How do you hold on to a protein surface where leucine, isoleucine and methionine side chains lie among small serines and charges of both signs? A binder has to cover the greasy parts while finding partners for the polar groups it takes away from water. That was the problem posed by a largely helical site on a two-component system response regulator from Pseudomonas.

The target sequence was: MNKVTRISIVDDDTSCRMALSSLVRSLGYEPCLFSCAEAFLASTELDSTDCLISDVHMPGIDGLELQRRLINRGRSIPVIFITAYPKELVRKRALAAGAVCFLAKPYNAQTLIDCIQRIVPMD

The starting design, an 84-residue minibinder that faced the site with two helices, was: HHPEPREGESDEEFRARLKREADWILKIAYQVIDFLKREGKPAAFVRAVGYDFLGVLEVFYGVVYDEESKERLRELRRVIEEIN

In silico complex, binder last:
Amino acid sequence: MNKVTRISIVDDDTSCRMALSSLVRSLGYEPCLFSCAEAFLASTELDSTDCLISDVHMPGIDGLELQRRLINRGRSIPVIFITAYPKELVRKRALAAGAVCFLAKPYNAQTLIDCIQRIVPMD
Amino acid sequence: HHPEPREGESDEEFRARLKREADWILKIAYQVIDFLKREGKPAAFVRAVGYDFLGVLEVFYGVVYDEESKERLRELRRVIEEIN
């Protein structure tokens, strides 16, 4: 095992990004932080991201549109959504489009860890 | 990097929001520490993770700067130092 798992985080809220960064790092993974979907889509991290954790409601490109654009680009990056506005219709759409998990803010750390481990099992 | 007030947010509203956000991050910190202990991670690793969360929380609670926040930071530090 020589490659560090890279988890990209897209959230326009600084406190949420910092919390996720610390949690991801605590699991032994490398967090890559973005304050908007546009920055992630334009980055070289698009090619090396093993898991994407994204907010849904963001200025500009929102999380569902981000997911759609990744699919349209032929990217099969596993996505975990975390949102302050967990409407059931949005949850169903996200999961139907292939999201691994859809979590409400504030989230339980174990729930998020379980979602990440479905994508990247810990040794 | 320090959290900043949102446009139109009073100082009272800002501190209250940061306190709620910090309380949530603190809950996450305890949950992660407990998870790593259950996974059997080395104590030194678990302590290092705890100190990373403490550093983040010191930024948030430092803006709030009330006695409850100071006590929460002290308690987290004590918990980290007792990890074995």
């Amino acid at each position: 095992m020589n490659k560090v798992t890279r988890i990209s985080i897209v959230d326009d809220d600084t406190s949420c990004r910092m919390a996720l960064s610390s949690l991801v790092r605590s699991l032994g993974y490398e967090p890559c932080l973005f304050s908007c979907a546009e920055a992630f889509l334009a980055s070289t991290e698009l090619d090396s991201t093993d898991c994407l954790i994204s907010d849904v409601h963001m200025p500009g490109i929102d999380g569902l549109e981000l997911q759609r654009r990744l699919i349209n680009r032929g990217r099969s990056i596993p996505v975990i959504f975390i949102t302050a506005y967990p409407k059931e219709l949005v949850r169903k759409r996200a999961l139907a489009a292939g999201a691994v998990c859809f979590l409400a803010k504030p989230y339980n750390a174990q729930t998020l860890i379980d979602c990440i481990q479905r994508i990247v099992p810990m040794d | 990097h320090h959290p900043e007030p949102r446009e139109g947010e009073s100082d009272e509203e800002f501190r209250a929001r940061l306190k709620r956000e910090a309380d949530w991050i603190l809950k996450i910190a305890y949950q992660v520490i407990d998870f790593l202990k259950r996974e059997g991670k080395p104590a030194a690793f678990v302590r290092a993770v705890g100190y990373d969360f403490l550093g983040v929380l010191e930024v948030f609670y430092g803006v709030v700067y009330d006695e409850e926040s100071k006590e929460r930071l002290r308690e987290l530090r004590r918990v980290i130092e007792e990890i074995n």

Every structure and every effect described here came from computation, not measurement. Each mutant was made from the current lead, the best design up to that point.

Applied to the starting design, Q31R was predicted to disfavor binding strongly. Q31, in the binder's first helix, had rested against target A109 and hydrogen-bonded to its backbone. With arginine, the binder could not be placed reliably. Perhaps the longer, charged side chain could not reproduce that close fit, and glutamine stayed.

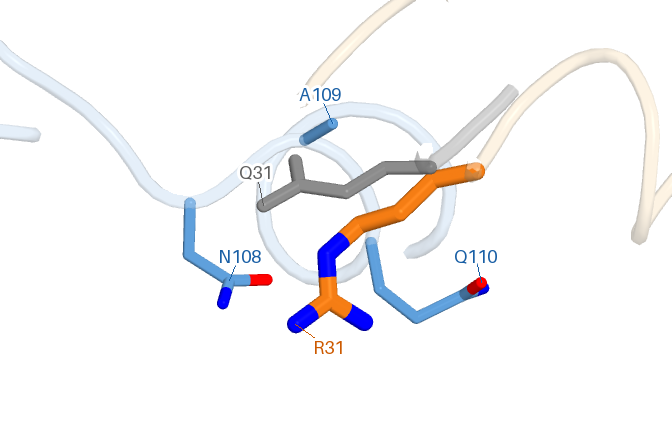
Q31R near target N108, A109 and Q110, with the old side chain in gray, the new one in orange and target residues in blue. Dashes in these pictures mark polar contacts in a single prediction; only those that persist from model to model count as bonds in the text.

Introducing F35H gave no real shift in predicted binding. On the first helix, phenylalanine had covered target L27, Q110, I113 and M122. Histidine kept the contact with I113 and hydrogen-bonded to Q110, so a polar interaction may have made up for the lost packing. The lead kept F35.

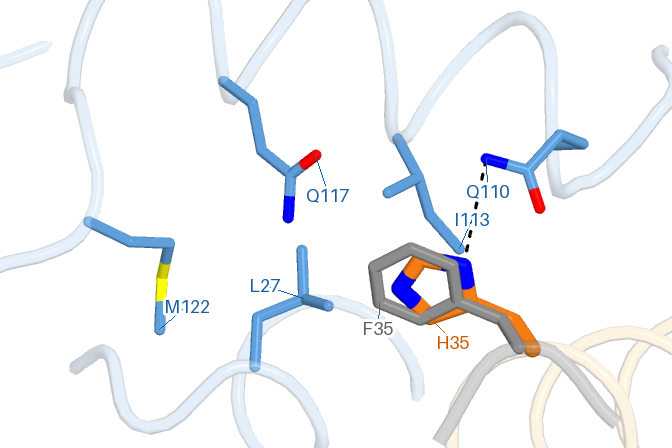
F35H with target L27, Q110, I113, Q117 and M122.

Carrying I28R, the binder was expected to bind far less readily. I28, also on the first helix, had lain against target Y107 and A109, and the mutant gave no trustworthy pose. The likely difficulty was forcing a long, charged group into a space suited to compact hydrocarbon, and the mutation was dropped.

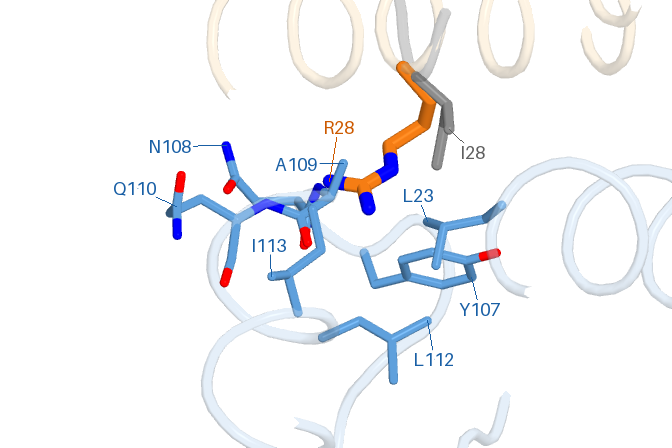
I28R laid onto the earlier design's pose, among target residues including L23, Y107, A109 and I113.

In the current lead, F45W was predicted to favor binding. F45, on the second helix, had only grazed target S26, whereas tryptophan hydrogen-bonded to that residue's backbone. The indole ring has an NH donor that phenylalanine lacks, which plausibly explained the gain. This mutant became the lead.

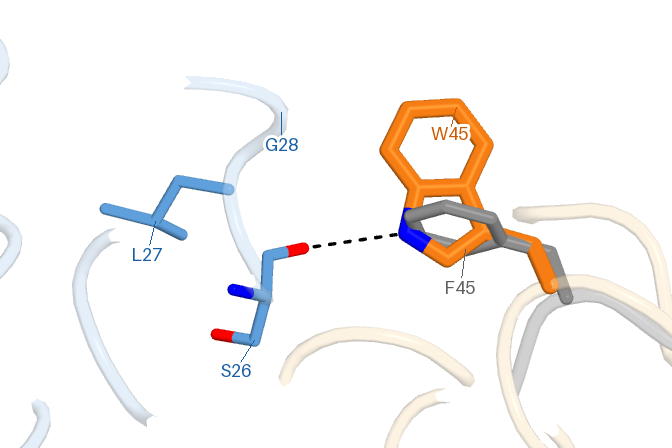
F45W beside target S26, L27 and G28.

Adding W24V brought an improvement in modelled binding. The first-helix tryptophan had contacted target C16, A19, P106 and Y107. Valine scarcely reached P106, and binder I28 lost its contact with target A109. Those losses did not explain the gain, though the bulky ring may have hindered the seating of the helix. V24 was carried forward with W45.

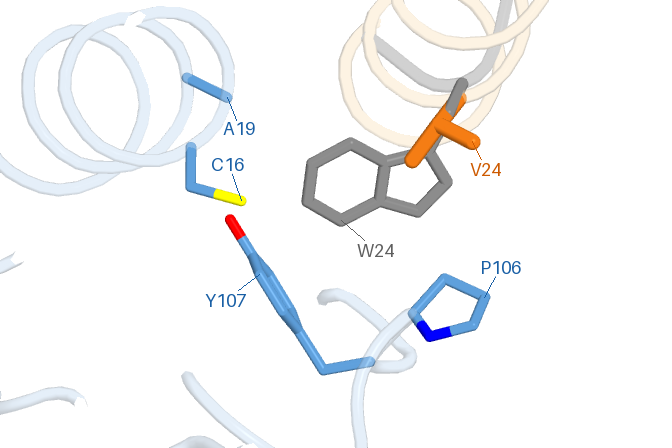
W24V with target C16, A19, P106 and Y107.

With I25M, the binder was predicted to bind less readily. Both side chains reached from the first helix to target S15 and A19, so the contacts offered no explanation. Flexible methionine may have paid more to settle into place than the stiffer, beta-branched isoleucine, which stayed.

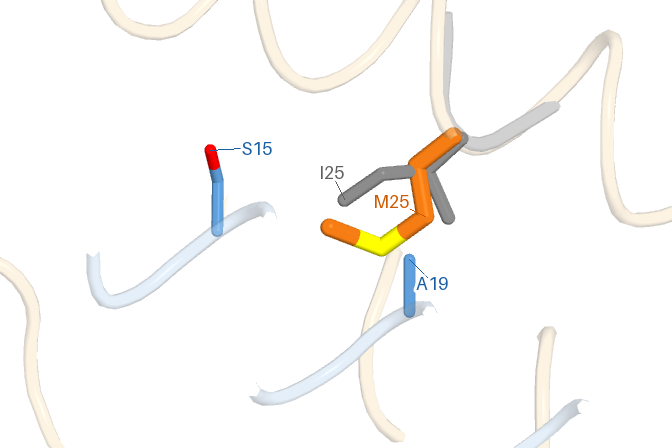
I25M next to target S15 and A19.

Applied to the current lead, K41E disfavored computed binding. K41, in a binder loop, had just brushed target M122. Glutamate made no lasting contact with the target, although binder W45 gained packing against target S26. The charge reversal may have mattered, but no lost salt bridge accounted for the decline. Lysine was retained.

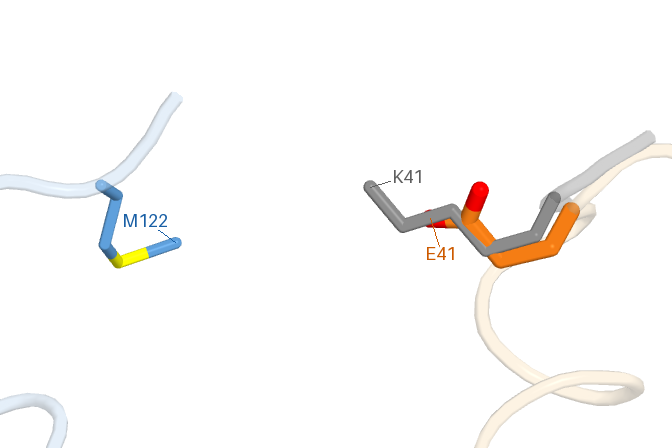
K41E near target M122.

Introducing V32I produced a large decline in predicted binding. Either side chain met target L23 from the first helix, but elsewhere binder I25 lost target S15, binder F35 lost target Q110, and binder W45 lost its hydrogen bond to the target backbone. One extra carbon in a tight spot seemed enough to shift the whole interface, and valine stayed.

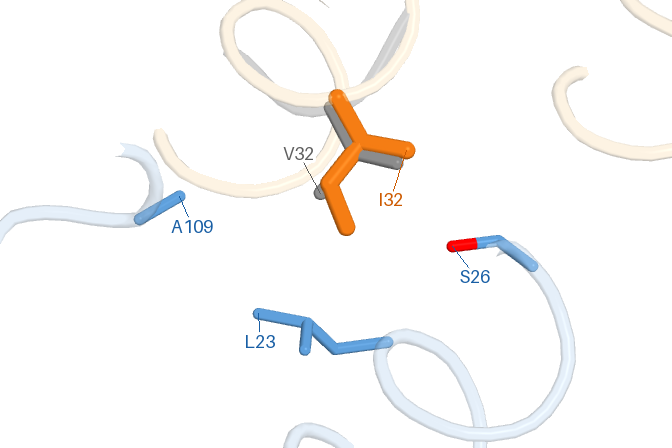
V32I with target L23, S26 and A109.

Bearing F60L, the binder was expected to bind much as before. F60, on the second helix, had leaned on target S15 and M18. Leucine only skimmed S15, while binder E21 gained a hydrogen bond to that serine. The ring appeared dispensable, but with nothing gained overall, the lead kept it.

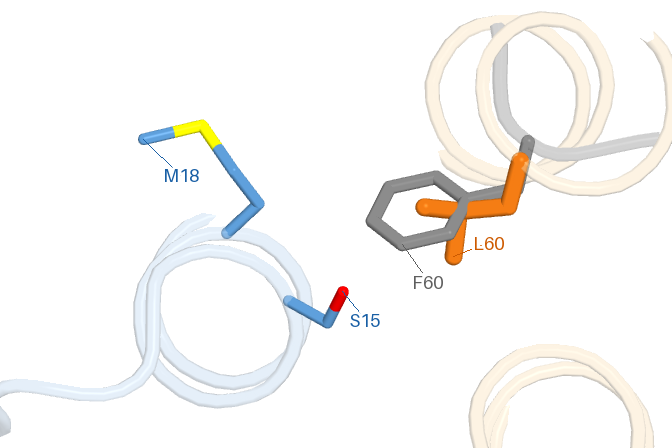
F60L beside target S15 and M18.

In the current lead, V32D was predicted to disfavor binding severely. Valine had sat against target L23, and with aspartate no dependable arrangement of the complex emerged. A carboxylate is costly to strip of water, and a leucine offers it nothing in return, which probably explained the result. The mutation was discarded.

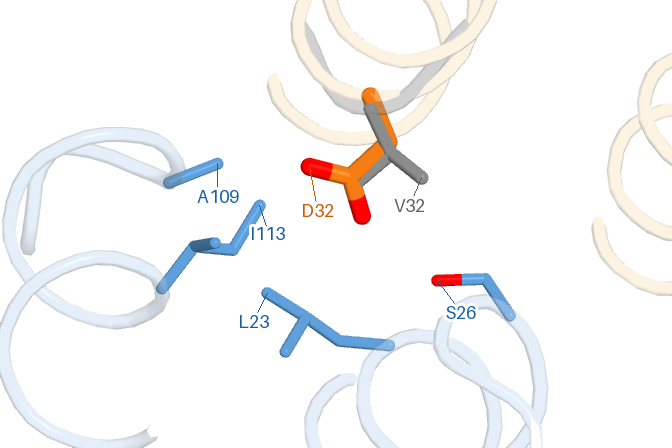
V32D laid onto the earlier design's pose, with target L23, S26, A109 and I113.

Making D52Q led to a steep fall in modelled binding. From the second helix, aspartate had formed a salt bridge with target R25 and a hydrogen bond with target S22. Glutamine bonded to the S22 backbone, but the salt bridge vanished, as did the bond from binder W45 to target S26. The charge pair probably helped to position this helix, and D52 remained.

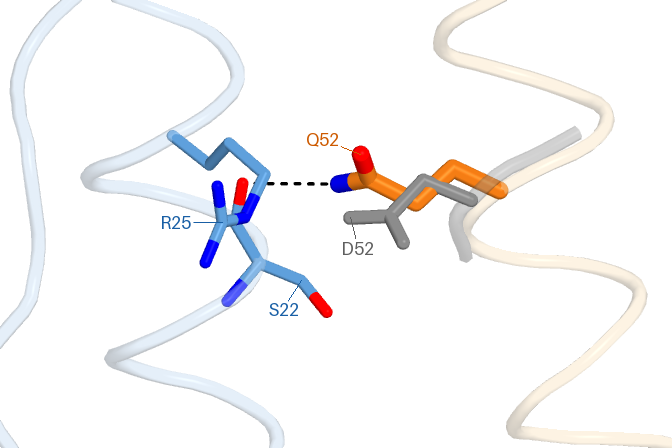
D52Q with target S22 and R25.

With V49A, the binder was predicted to bind more readily. Alanine, like valine, touched target S26, and binder D52, about a turn along the second helix, now packed against target S22 and R25. Trimming the side chain may have let the helix settle closer. A49 joined V24 and W45 in the lead.

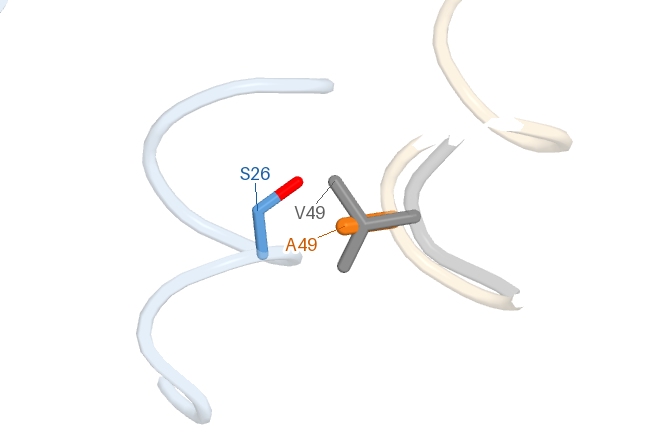
V49A next to target S26.

Applied to that new lead, F35Y was computed to be binding-neutral. Tyrosine covered target L27, Q110 and I113 just as phenylalanine had. The ring seemed to do the work, with the added hydroxyl finding no partner on the target, and the lead was unchanged.

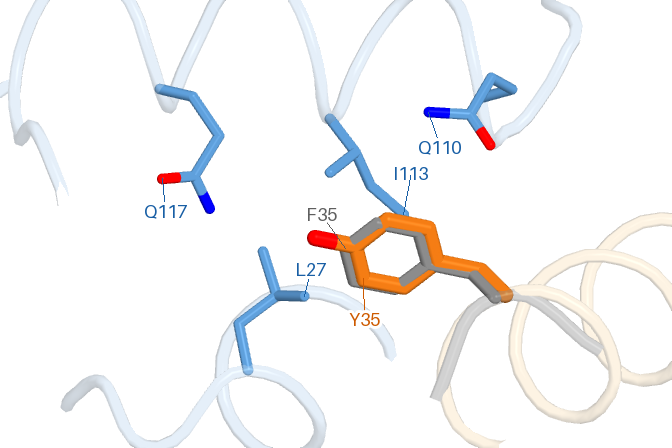
F35Y among target L27, Q110, I113 and Q117.

Introducing I25L gave a decline in predicted binding. Isoleucine had spanned target S15 and A19, whereas leucine held only A19, although binder E21 gained a hydrogen bond to S15. Because these side chains are isomers, the result pointed to shape, and in particular to where the chain branches. I25 was kept.

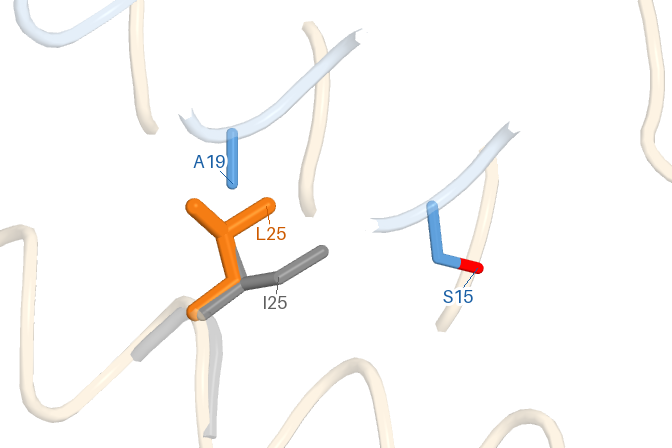
I25L with target S15 and A19.

Carrying E39D, the binder was expected to bind about as readily as before. Both acids, late in the first helix, made only glancing contact with target M122, and binder W45 picked up a contact with target G28. Side-chain length apparently mattered little at this edge, and E39 stayed.

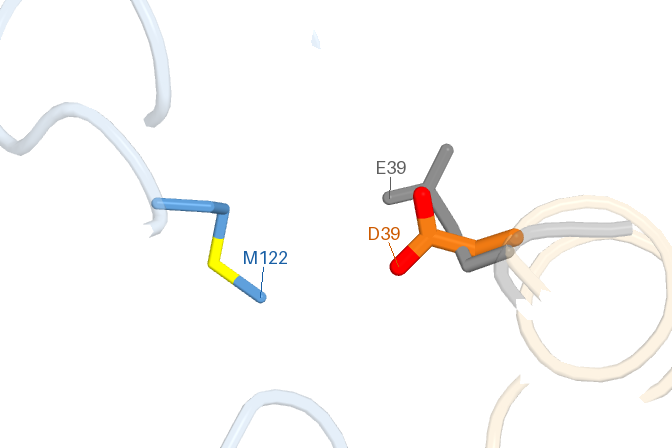
E39D near target M122.

In the current lead, L36V was neutral for modelled binding. The first-helix leucine had lightly touched target S26 and L27, and valine brushed only S26. Binder W45 gained packing against target G28 while binder D52 lost packing against target R25, changes that may have offset each other. The mutation was not carried forward.

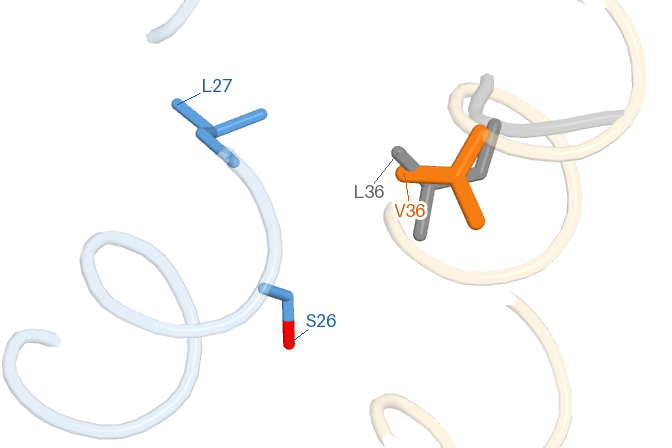
L36V beside target S26 and L27.

Introducing F35H, now alongside V24, W45 and A49, produced no clear shift in predicted binding. Histidine gave up target L27, kept Q110 and I113, and hydrogen-bonded to Q110, while binder E39 gained a hydrogen bond to target Q117. Once again polar contacts seemed to stand in for greasy ones, and F35 remained.

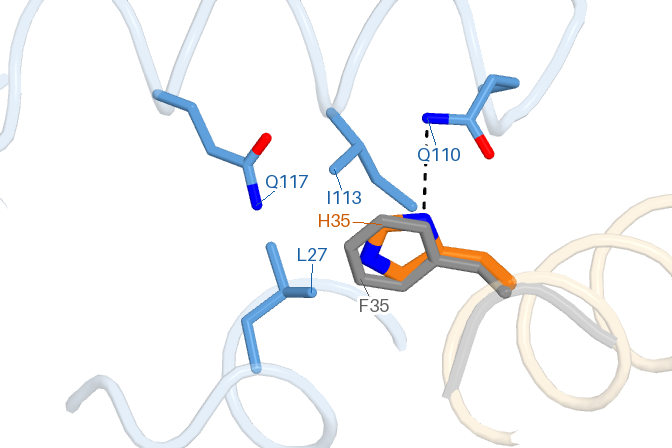
F35H with target L27, Q110, I113 and Q117.

With I25Y, the binder was predicted to bind less readily. Tyrosine kept target S15 and A19, added packing and a backbone hydrogen bond at target C16, and came with a bond from binder E21 to S15. These extra contacts did not account for the decline. Like methionine and leucine, tyrosine lacks isoleucine's beta branch, which may have been what fitted here, and the lead kept I25.

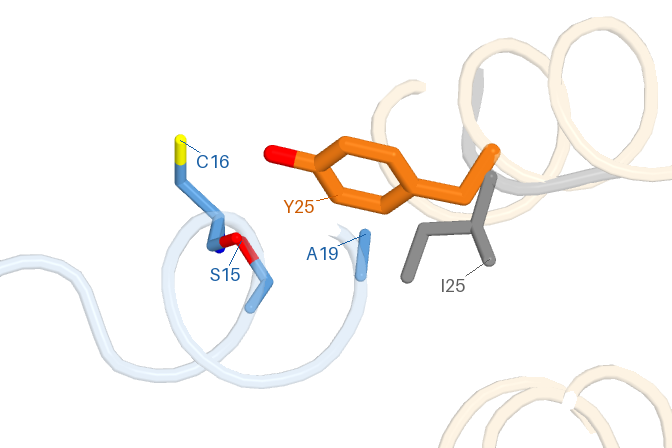
I25Y among target S15, C16 and A19.

Applied to the current lead, F53P was predicted to disfavor binding heavily. Phenylalanine had lain across target S22 and L23, and proline reached only S22. Binder I25 also lost target S15, and binder D52 its packing against target R25. Proline removed a broad nonpolar surface and, lacking a backbone NH, may also have distorted the second helix. It was not kept.

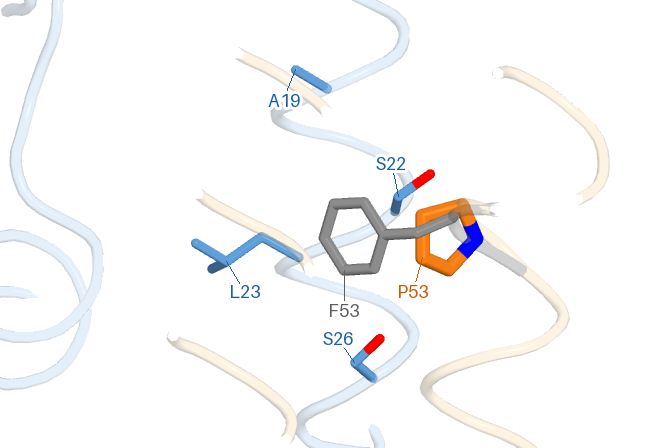
F53P with target A19, S22, L23 and S26.

The best design of the series therefore combined W24V, F45W and V49A. Its interface was modelled with confidence, and it ranked far above the start in predicted binding.

Its sequence was: HHPEPREGESDEEFRARLKREADVILKIAYQVIDFLKREGKPAAWVRAAGYDFLGVLEVFYGVVYDEESKERLRELRRVIEEIN

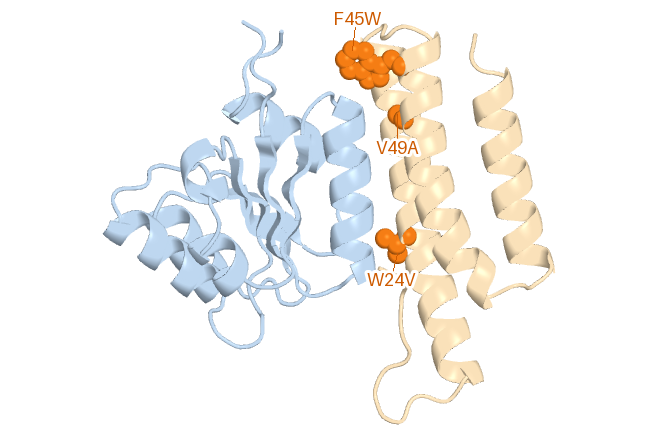
The whole final complex, with the target in pale blue, the binder in pale orange and the side chains changed by W24V, F45W and V49A as orange spheres.

So what did this target want from a binder? The predictions favored a closely fitted nonpolar center, with binder V32 and F53 against target L23, binder I28 against target Y107, and beta-branched binder I25 over target S15 and A19. Around it they favored well-placed polar groups: an acid at binder position 52 for target R25, glutamine at 31 for the backbone of target A109, and tryptophan at 45 for the backbone of target S26.

Smaller side chains were preferred at binder positions 24 and 49, namely valine and alanine. Position 35 accepted each ring that was tried, and positions 36, 39 and 60 tolerated conservative changes. The predictions argued against arginine at 28 or 31, extra bulk or an acid at 32, an acid at 41, a neutral amide at 52 and proline at 53. They also warned against judging a side chain by how much it touched, since valine at 24 did better with fewer contacts and tyrosine at 25 did worse with more.